User: The target is an HNH nuclease domain-containing protein from Caudoviricetes. Structures and binding effects discussed here all come from computation, the effects from a score of the modelled interface, and none has been measured.
Target sequence: MRQKKLIKFEMRGDCMVCVSHAHNKDGYLRLLNRSGSGPRMKMYHRITYEATHGTIPEGYEVDHTCRNRACQNVKHLQLLTVAEHKAKTNKERSDDTRVAALDYKQETGCSVQHLAEKFNVKLSRAKCWERYWAKQPNS
Starting binder, the first baseline: MSEVEKIIARLLELIGKLYMPNDEDFEENMKNIREAQMELKKIEGSKKYYKYFDKLIKELREELKKKQ

Predicted starting complex, target first:
């Protein structure tokens, strides 16, 4: 039966997330725009921002300060320029990869060359990871 | 959640229902939306939020009327 579910939000820690509908491959909640104006698919976090802060200026994107792309908590939404948002996303991805590499190296004892192959990065970057880890207070 | 966050969550749920048009529930949905808008307006410091919610909801209602 094709009964359309109502959208429901619940708190997950300090984030307000949809628990009734699937998110896209990038982690965002989308819905079909049947209003007859604007894009056919709308990103829910953009609707949340516009409904609480007004029109999003050209050249800006709505960013999640909590890094949870499913979150609709207005306190976790901010504007960044497209360039700022891309830079923040790239840094977060790079940080995540470095943390995953540390976990893998600690579990396996593998060489830096193996790390570079496993995580599909240049050897020079994997060597930079080791220097970074050596400088951390808890490492 | 704060009172503002609870009402905003409720409005977002109700707005989602408007994007999935169902003639059976339209008037009930609009009643529920108006009630939530009134609750938001009672909270100190909410003026910025309800202004933009009112604008969005008015635009959606006008578009949905055109499809009737």
């Amino acid at each position: 039966m094709r009964q359309k579910k109502l959208i429901k939000f619940e708190m997950r820690g300090d984030c307000m997330v949809c628990v009734s509908h699937a998110h896209n491959k990038d982690g965002y909640l989308r819905l079909l725009n049947r209003s007859g104006s604007g894009p056919r698919m709308k990103m829910y976090h953009r609707i949340t921002y516009e409904a609480t802060h007004g029109t999003i200026p050209e050249g800006y994107e709505v960013d999640h300060t909590c890094r949870n792309r499913a979150c609709q908590n207005v306190k976790h939404l901010q504007l960044l320029t497209v360039a700022e948002h891309k830079a923040k996303t790239n840094k977060e991805r790079s940080d995540d990869t470095r943390v995953a590499a540390l976990d893998y190296k600690q579990e396996t004892g593998c060489s830096v060359q193996h790390l570079a192959e496993k995580f599909n990065v240049k050897l020079s970057r994997a060597k930079c990871w080791e220097r970074y880890w050596a400088k951390q207070p808890n490492s | 959640m704060s009172e503002v966050e609870k009402i905003i969550a409720r409005l977002l749920e109700l707005i989602g229902k408007l994007y999935m048009p169902n003639d059976e529930d339209f008037e009930e949905n609009m009643k529920n939306i108006r009630e939530a808008q009134m609750e938001l307006k009672k909270i100190e410091g909410s003026k910025k939020y309800y202004k933009y919610f009112d604008k969005l909801i008015k635009e959606l209602r006008e578009e949905l009327k055109k499809k009737q």
The first step makes two edits in the binder's helix 3, L60F and K67L. L60 only grazes the target's S35, while K67's side chain hydrogen-bonds to the backbone of the target's R34. Which describes the variant better: a stronger binder than the baseline, or a weaker one?

Model: A weaker one, by prediction, so the baseline stays. The model finds no reliable placement for the variant, leaving no new contacts to describe. Leucine cannot replace lysine's hydrogen bond, which may contribute, but L60F is not tested separately.

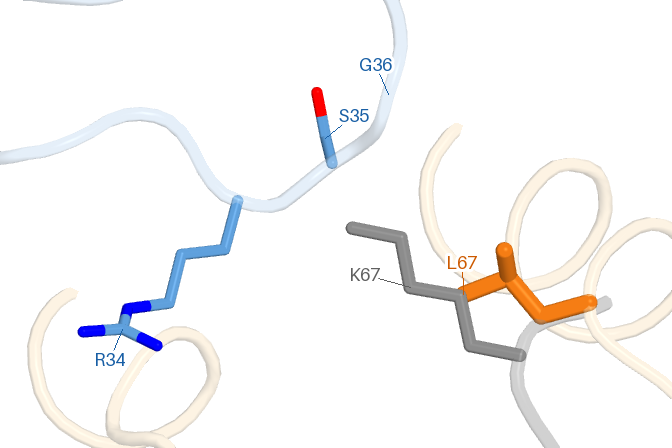
K67L near the target's R34, S35 and G36, with the old side chain gray, the new one orange and the target blue. Throughout, dashed lines are the polar contacts of just the one model drawn; the text follows the consensus of the predictions, so the two can differ.

User: The next step combines E5K and L12K in helix 1 with Y52F in helix 3. E5 forms a salt bridge with the target's K75, L12 packs on T48 and its backbone bonds to Y44, and Y52 lies against A51, T52, H53 and G54. Should this variant bind worse than the baseline?

Model: Yes, worse is the prediction, and the baseline is kept. Again the variant has no dependable modelled pose. E5K probably hurts, since it sets one positive charge against another at K75, but the three edits cannot be separated.

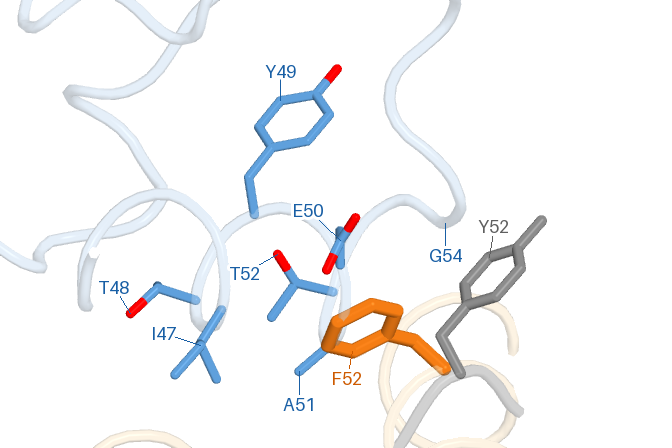
Y52F beside target residues I47 to A51, T52 and G54.

User: Now F53D and K67R, both in helix 3. F53 packs on the target's A51 and T52 and pairs with A51 backbone to backbone; K67 still holds R34's backbone. Do these edits weaken the interaction?

Model: Yes, the interaction is predicted to weaken, and the baseline does not change. No trustworthy pose emerges. A small, charged aspartate is a poor stand-in for an aromatic ring, a likely factor, though K67R may share the blame despite keeping the positive charge.

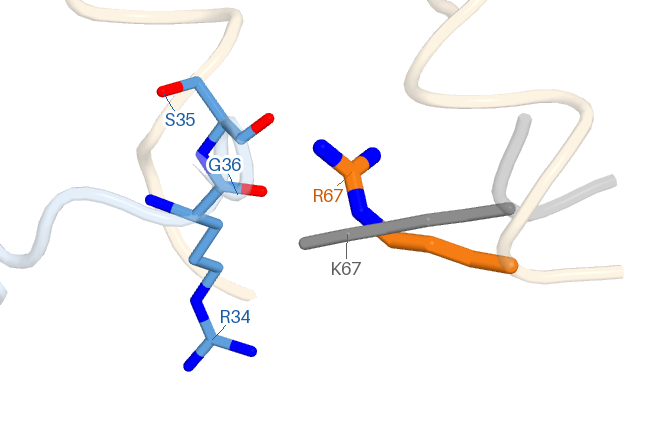
K67R near the target's R34, S35 and G36.

User: Next, Y49A and E63Q, also in helix 3. Y49 packs on the target's T52, and E63 on S35. Is this pair bad news for binding?

Model: Bad news, according to the prediction; the baseline stands. The model cannot place this variant with confidence either. Alanine removes the ring that covered T52, which may matter, but E63Q also drops a charge and the step cannot tell them apart.

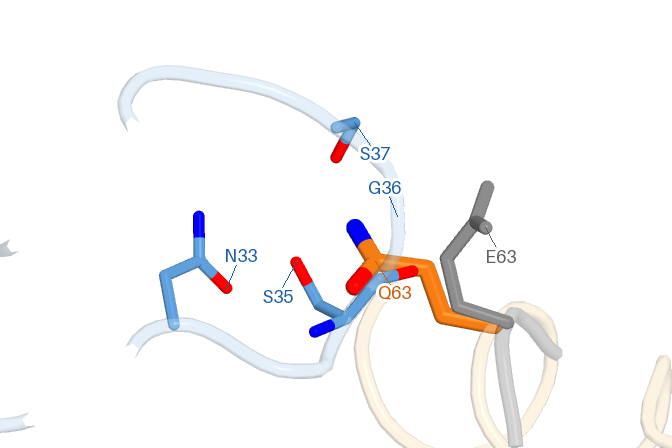
E63Q near the target's N33, S35, G36 and S37.

User: Then G16S and Y19F in helix 1. G16 just touches the target's I7 and Y44. Y19 packs on L31, N33, K42 and I47. Is the result a stronger binder or a weaker one?

Model: A weaker one is predicted, and the edits are dropped. With no dependable pose, the contacts do not explain why. Y19F keeps the ring but loses the hydroxyl, while G16S adds bulk in a close spot; either could be involved.

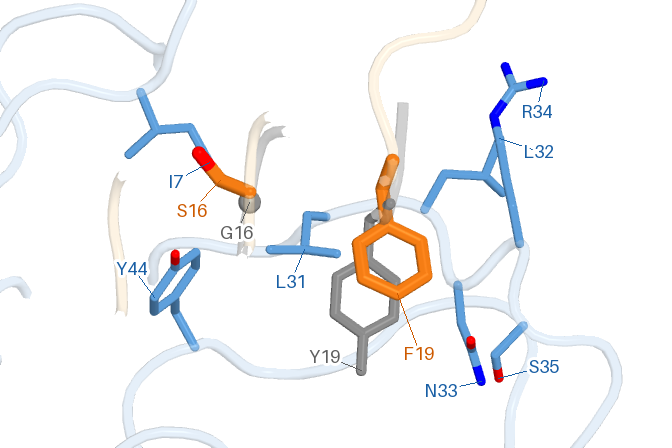
Y19F and G16S among the target's I7, L31 to S35 and Y44.

User: The following step brings A9M and K17H in helix 1 and D25E in helix 2. A9 packs on the target's M16, K17 packs on L6, and D25 has no steady contact. Would you expect worse binding than the baseline?

Model: No, far better binding is predicted, and all three edits carry forward as the new baseline. M9 now covers the target's F9 as well as M16. H17 packs on L6 and I7, and its side chain bonds to I7's backbone. E25 only brushes K4. The longer, greasy methionine and the added hydrogen bond plausibly help, in shares the step cannot assign.

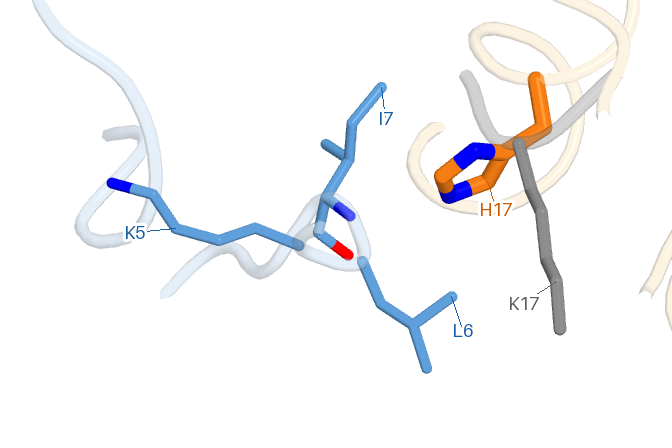
K17H against the target's K5, L6 and I7.

User: On that new baseline, try M20E at the end of helix 1 and K51E in helix 3. M20 packs on the target's L31, and K51 touches nothing steadily. Does this weaken the interaction?

Model: Yes, the predicted weakening is large, so the baseline is unchanged. E20 leaves L31 and merely brushes R34, and K51E gains no contact. The whole pose shifts: Y19 loses L31 and its backbone bond to R34, although E25 gains a salt bridge with K4. A charged side chain probably suits the greasy L31 badly.

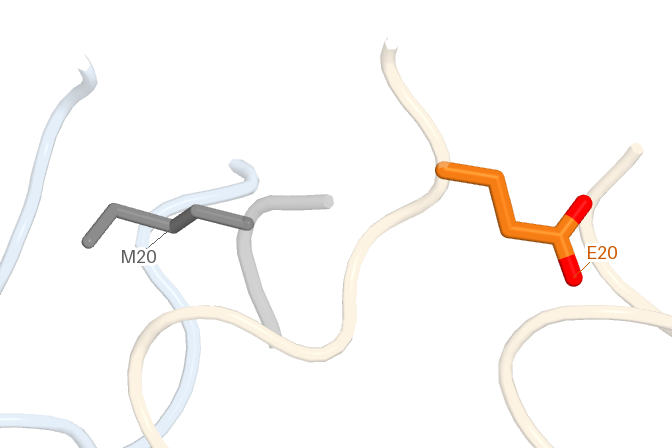
M20E, with no target residue close enough to be drawn.

User: Now F53L and L56H in helix 3. F53 packs on the target's A51 and T52 and pairs with A51's backbone; L56 packs on A51. Are these edits bad news?

Model: Neither good nor bad: predicted binding is about the same, and the baseline is retained. L53 keeps the backbone pairing and A51 but gives up T52, while H56 reaches E50 as well as A51. The loss and the gain may roughly cancel.

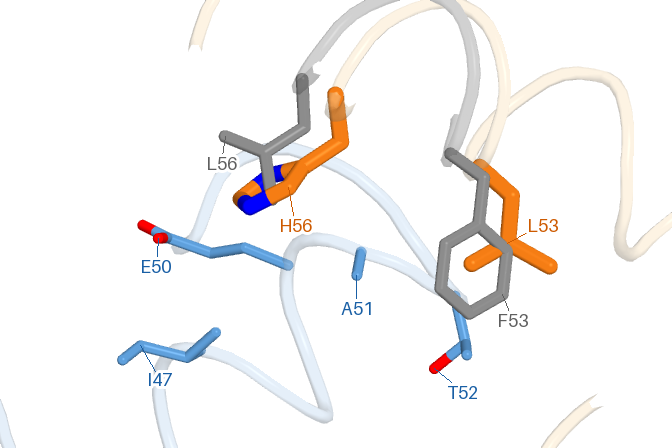
F53L and L56H near the target's I47, E50, A51 and T52.

User: Next come M20I and, in the loop after helix 1, P21E. M20 packs on the target's L31 and P21 on R34. Is this variant stronger than the baseline, or weaker?

Model: Much weaker, by prediction, and it is set aside. I20 packs on the target's I7 and H21 instead of L31, and E21 only grazes R34. Y19 also loses its backbone bond to R34. Greasiness alone seems insufficient at position 20 if L31 is left uncovered, though P21E may add to the harm.

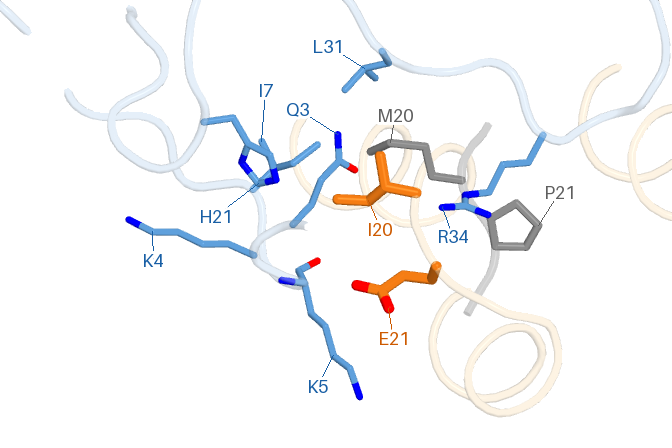
M20I and P21E near the target's Q3 to K5, I7, H21, L31 and R34.

User: The same position gets M20V, along with E25D in helix 2 and E63D in helix 3. M20 packs on the target's L31, E25 brushes K4, and E63 packs on S37. Should this bind worse?

Model: No, about the same is predicted, and the baseline stays in place. V20 still packs on L31 and D63 hydrogen-bonds to S37, while D25 loses its faint touch on K4. Keeping a greasy contact with L31 probably explains much of the tolerance.

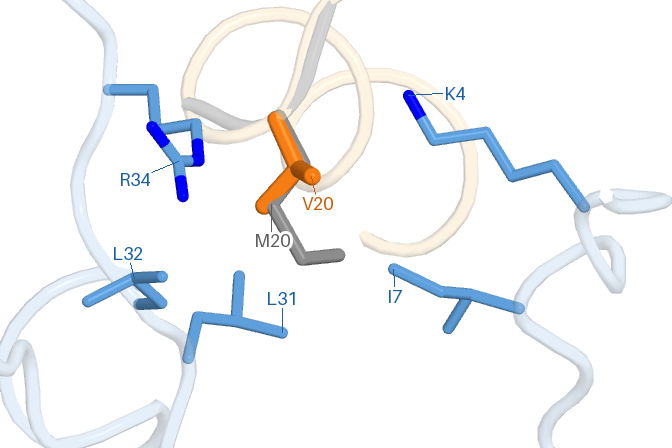
M20V near the target's K4, I7, L31, L32 and R34.

User: Now three larger swaps: Y19W in helix 1, with Y49I and F53W in helix 3. Y19 packs on the target's L31, N33, K42 and I47 and pairs with the backbones of R34 and S35. Y49 brushes A51 and T52; F53 packs on both and pairs with A51's backbone. Do the edits weaken the interaction?

Model: Yes, very much so in the prediction, and none is kept. W19 holds only L31 and L32, I49 just touches A51, and W53 packs on I47 and A51 without the backbone pairing. The pose shifts, and Y52 loses T52 and H53. Tryptophan's extra size may be hard to fit, but the edits are not separable.

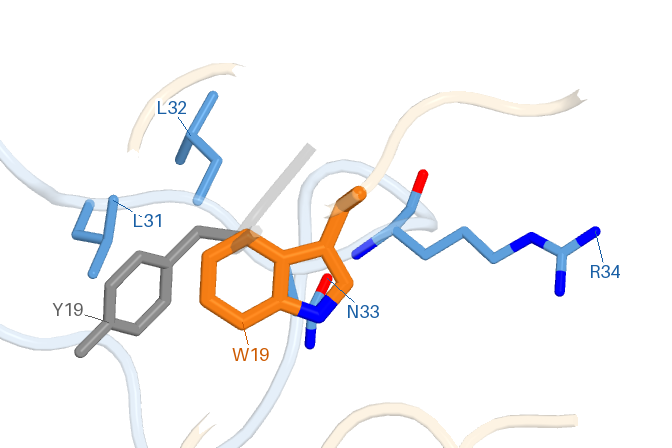
Y19W near the target's L31, L32, N33 and R34.

User: Then E13A in helix 1 and K48F in helix 3. E13 packs on the target's I7, K8 and F9, and its side chain bonds to F9's backbone. K48 barely reaches T52. Is that bad news for binding?

Model: Yes, the prediction is much weaker binding, and the baseline holds. No reliable pose is found. Alanine cannot supply E13's hydrogen bond or its negative charge beside K8, a likely cause, with K48F's part unknown.

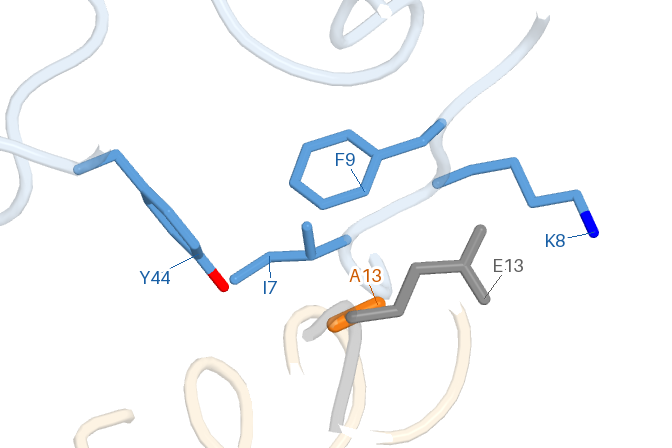
E13A near the target's I7, K8, F9 and Y44.

User: Next, Y49M and L64E in helix 3. Y49 lightly touches the target's A51 and T52, and L64 packs on S35. Stronger or weaker?

Model: Far weaker, as modelled, so neither edit is adopted. M49 does pack on T52, but E64 touches nothing steadily. The pose shifts, costing Y19 its contact with I47 and its backbone bond to R34. Swapping greasy leucine for a charged residue may be the trouble, though Y49M is not cleared.

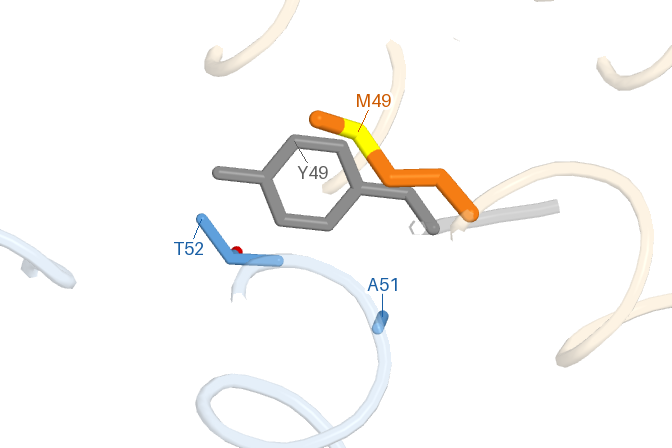
Y49M beside the target's A51 and T52.

User: Now E13D in helix 1 with L56P and L64M in helix 3. E13 bonds to F9's backbone and packs on the target's I7, K8 and F9, L56 packs on A51, and L64 on S35. Would this bind worse than the baseline?

Model: Yes, far worse is predicted, and the baseline survives. The variant has no confident placement. Proline commonly disrupts helices, so L56P is a strong suspect, but the shorter acid at 13 and L64M came with it.

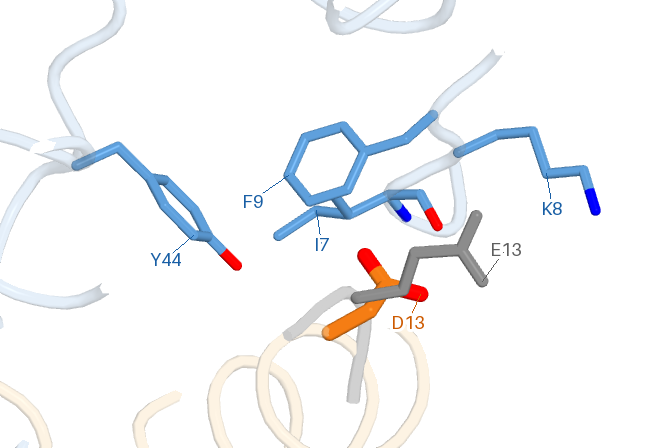
E13D near the target's I7, K8, F9 and Y44.

User: E13D returns, now with E25D in helix 2 and K67Y in helix 3. E13 has the same contacts as before, E25 brushes the target's K4, and K67's side chain bonds to R34's backbone. Does this weaken the interaction?

Model: Yes, strongly, by prediction, and the edits are discarded. Once more no pose can be trusted. E25D sat in a variant that held level, so E13D and K67Y look likelier to matter: one shortens the acid, the other removes a positive charge. Neither is isolated.

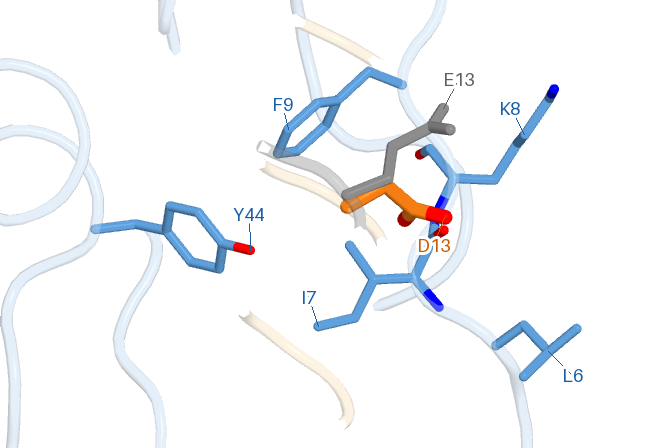
E13D near the target's L6 to F9 and Y44.

User: Next, P21S in the loop after helix 1 and L56H in helix 3. P21 packs on the target's R34, and L56 on A51. Is this bad news?

Model: No, good news: binding is predicted to improve, and both edits join the baseline. S21 only grazes R34, but H56 packs on E50 and A51, and M20 adds I7, L32 and a backbone bond to R34. Polar histidine plausibly suits acidic E50 better than leucine does, though P21S may contribute.

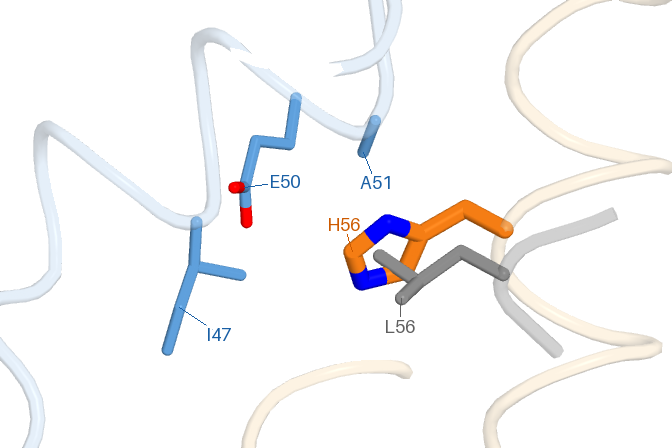
L56H against the target's I47, E50 and A51.

User: From this baseline, take I15T in helix 1 and N22I in the loop. I15 brushes the target's I47 and A51, and N22 brushes R34. Does that make a stronger binder or a weaker one?

Model: Neither; predicted binding is equivalent, and the baseline remains. T15 still touches I47, and I22 now packs on R34. Both positions had only light contacts, so there was probably little to lose.

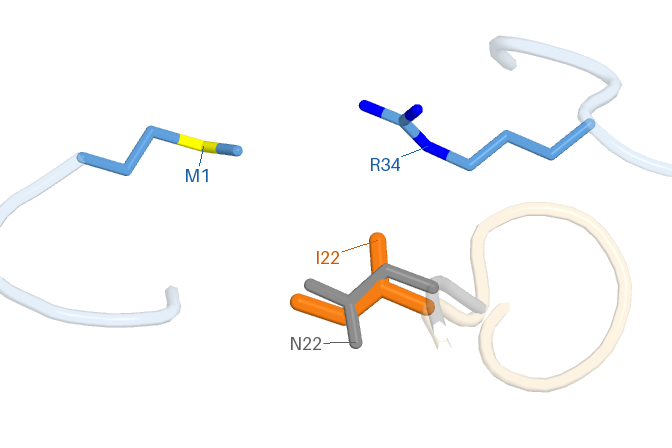
N22I near the target's M1 and R34.

User: Last, K48M and K55M in helix 3. K48 lightly touches the target's T52, and K55 touches T55. Should this variant bind worse?

Model: No, about the same is expected, so the baseline is not replaced. Neither methionine makes a steady contact. Y49 packs on T52 and S21's backbone bonds to R34, small gains that may offset the lost touches.

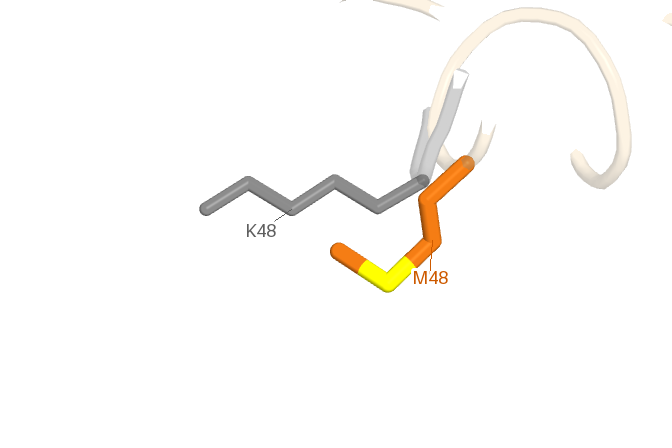
K48M, with no target residue close enough to be drawn.

User: Which design ends up best?

Model: The one carrying A9M, K17H, P21S, D25E and L56H, predicted to bind far better than the start.
Final binder: MSEVEKIIMRLLELIGHLYMSNDEEFEENMKNIREAQMELKKIEGSKKYYKYFDKHIKELREELKKKQ

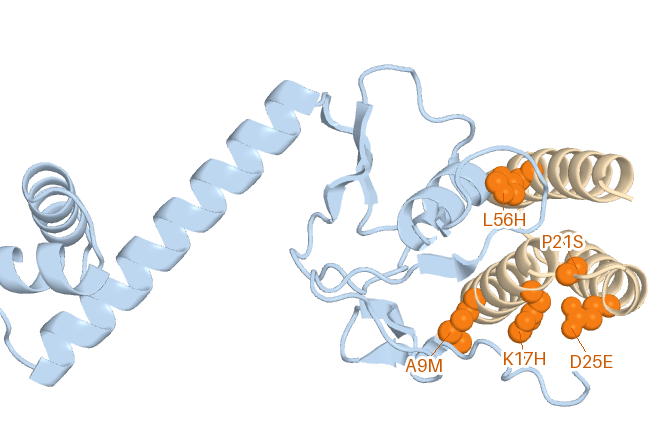
The whole final complex, target pale blue and binder pale orange, with the changed side chains as orange spheres.

User: So what does this target want from a binder?

Model: The predictions favor a helix 1 that is greasy where it meets greasy target residues and polar where it can bond to the backbone. Position 9 favors a long, greasy side chain over F9 and M16, and 17 a histidine beside L6 and I7. Glutamate is the safest choice at 13: both alanine and aspartate appear only in losing variants, always with other edits. Position 20 wants a greasy residue that keeps L31 covered, as methionine and valine do. Tyrosine is best left at 19, since phenylalanine and tryptophan both came with losses.

In helix 3, position 53 favors a greasy side chain that keeps the pairing with A51; leucine was tolerated alongside L56H, while aspartate and tryptophan sat in weaker variants. Histidine at 56 suits E50 and A51. Lysine at 67 is the cautious choice, as leucine, arginine and tyrosine all came with losses. Avoid placing positive charge at position 5, facing K75, or proline within the helix, though neither was tested alone. Lightly touching positions such as 15, 22, 48 and 55 offer more freedom, but K48F came in a much weaker variant.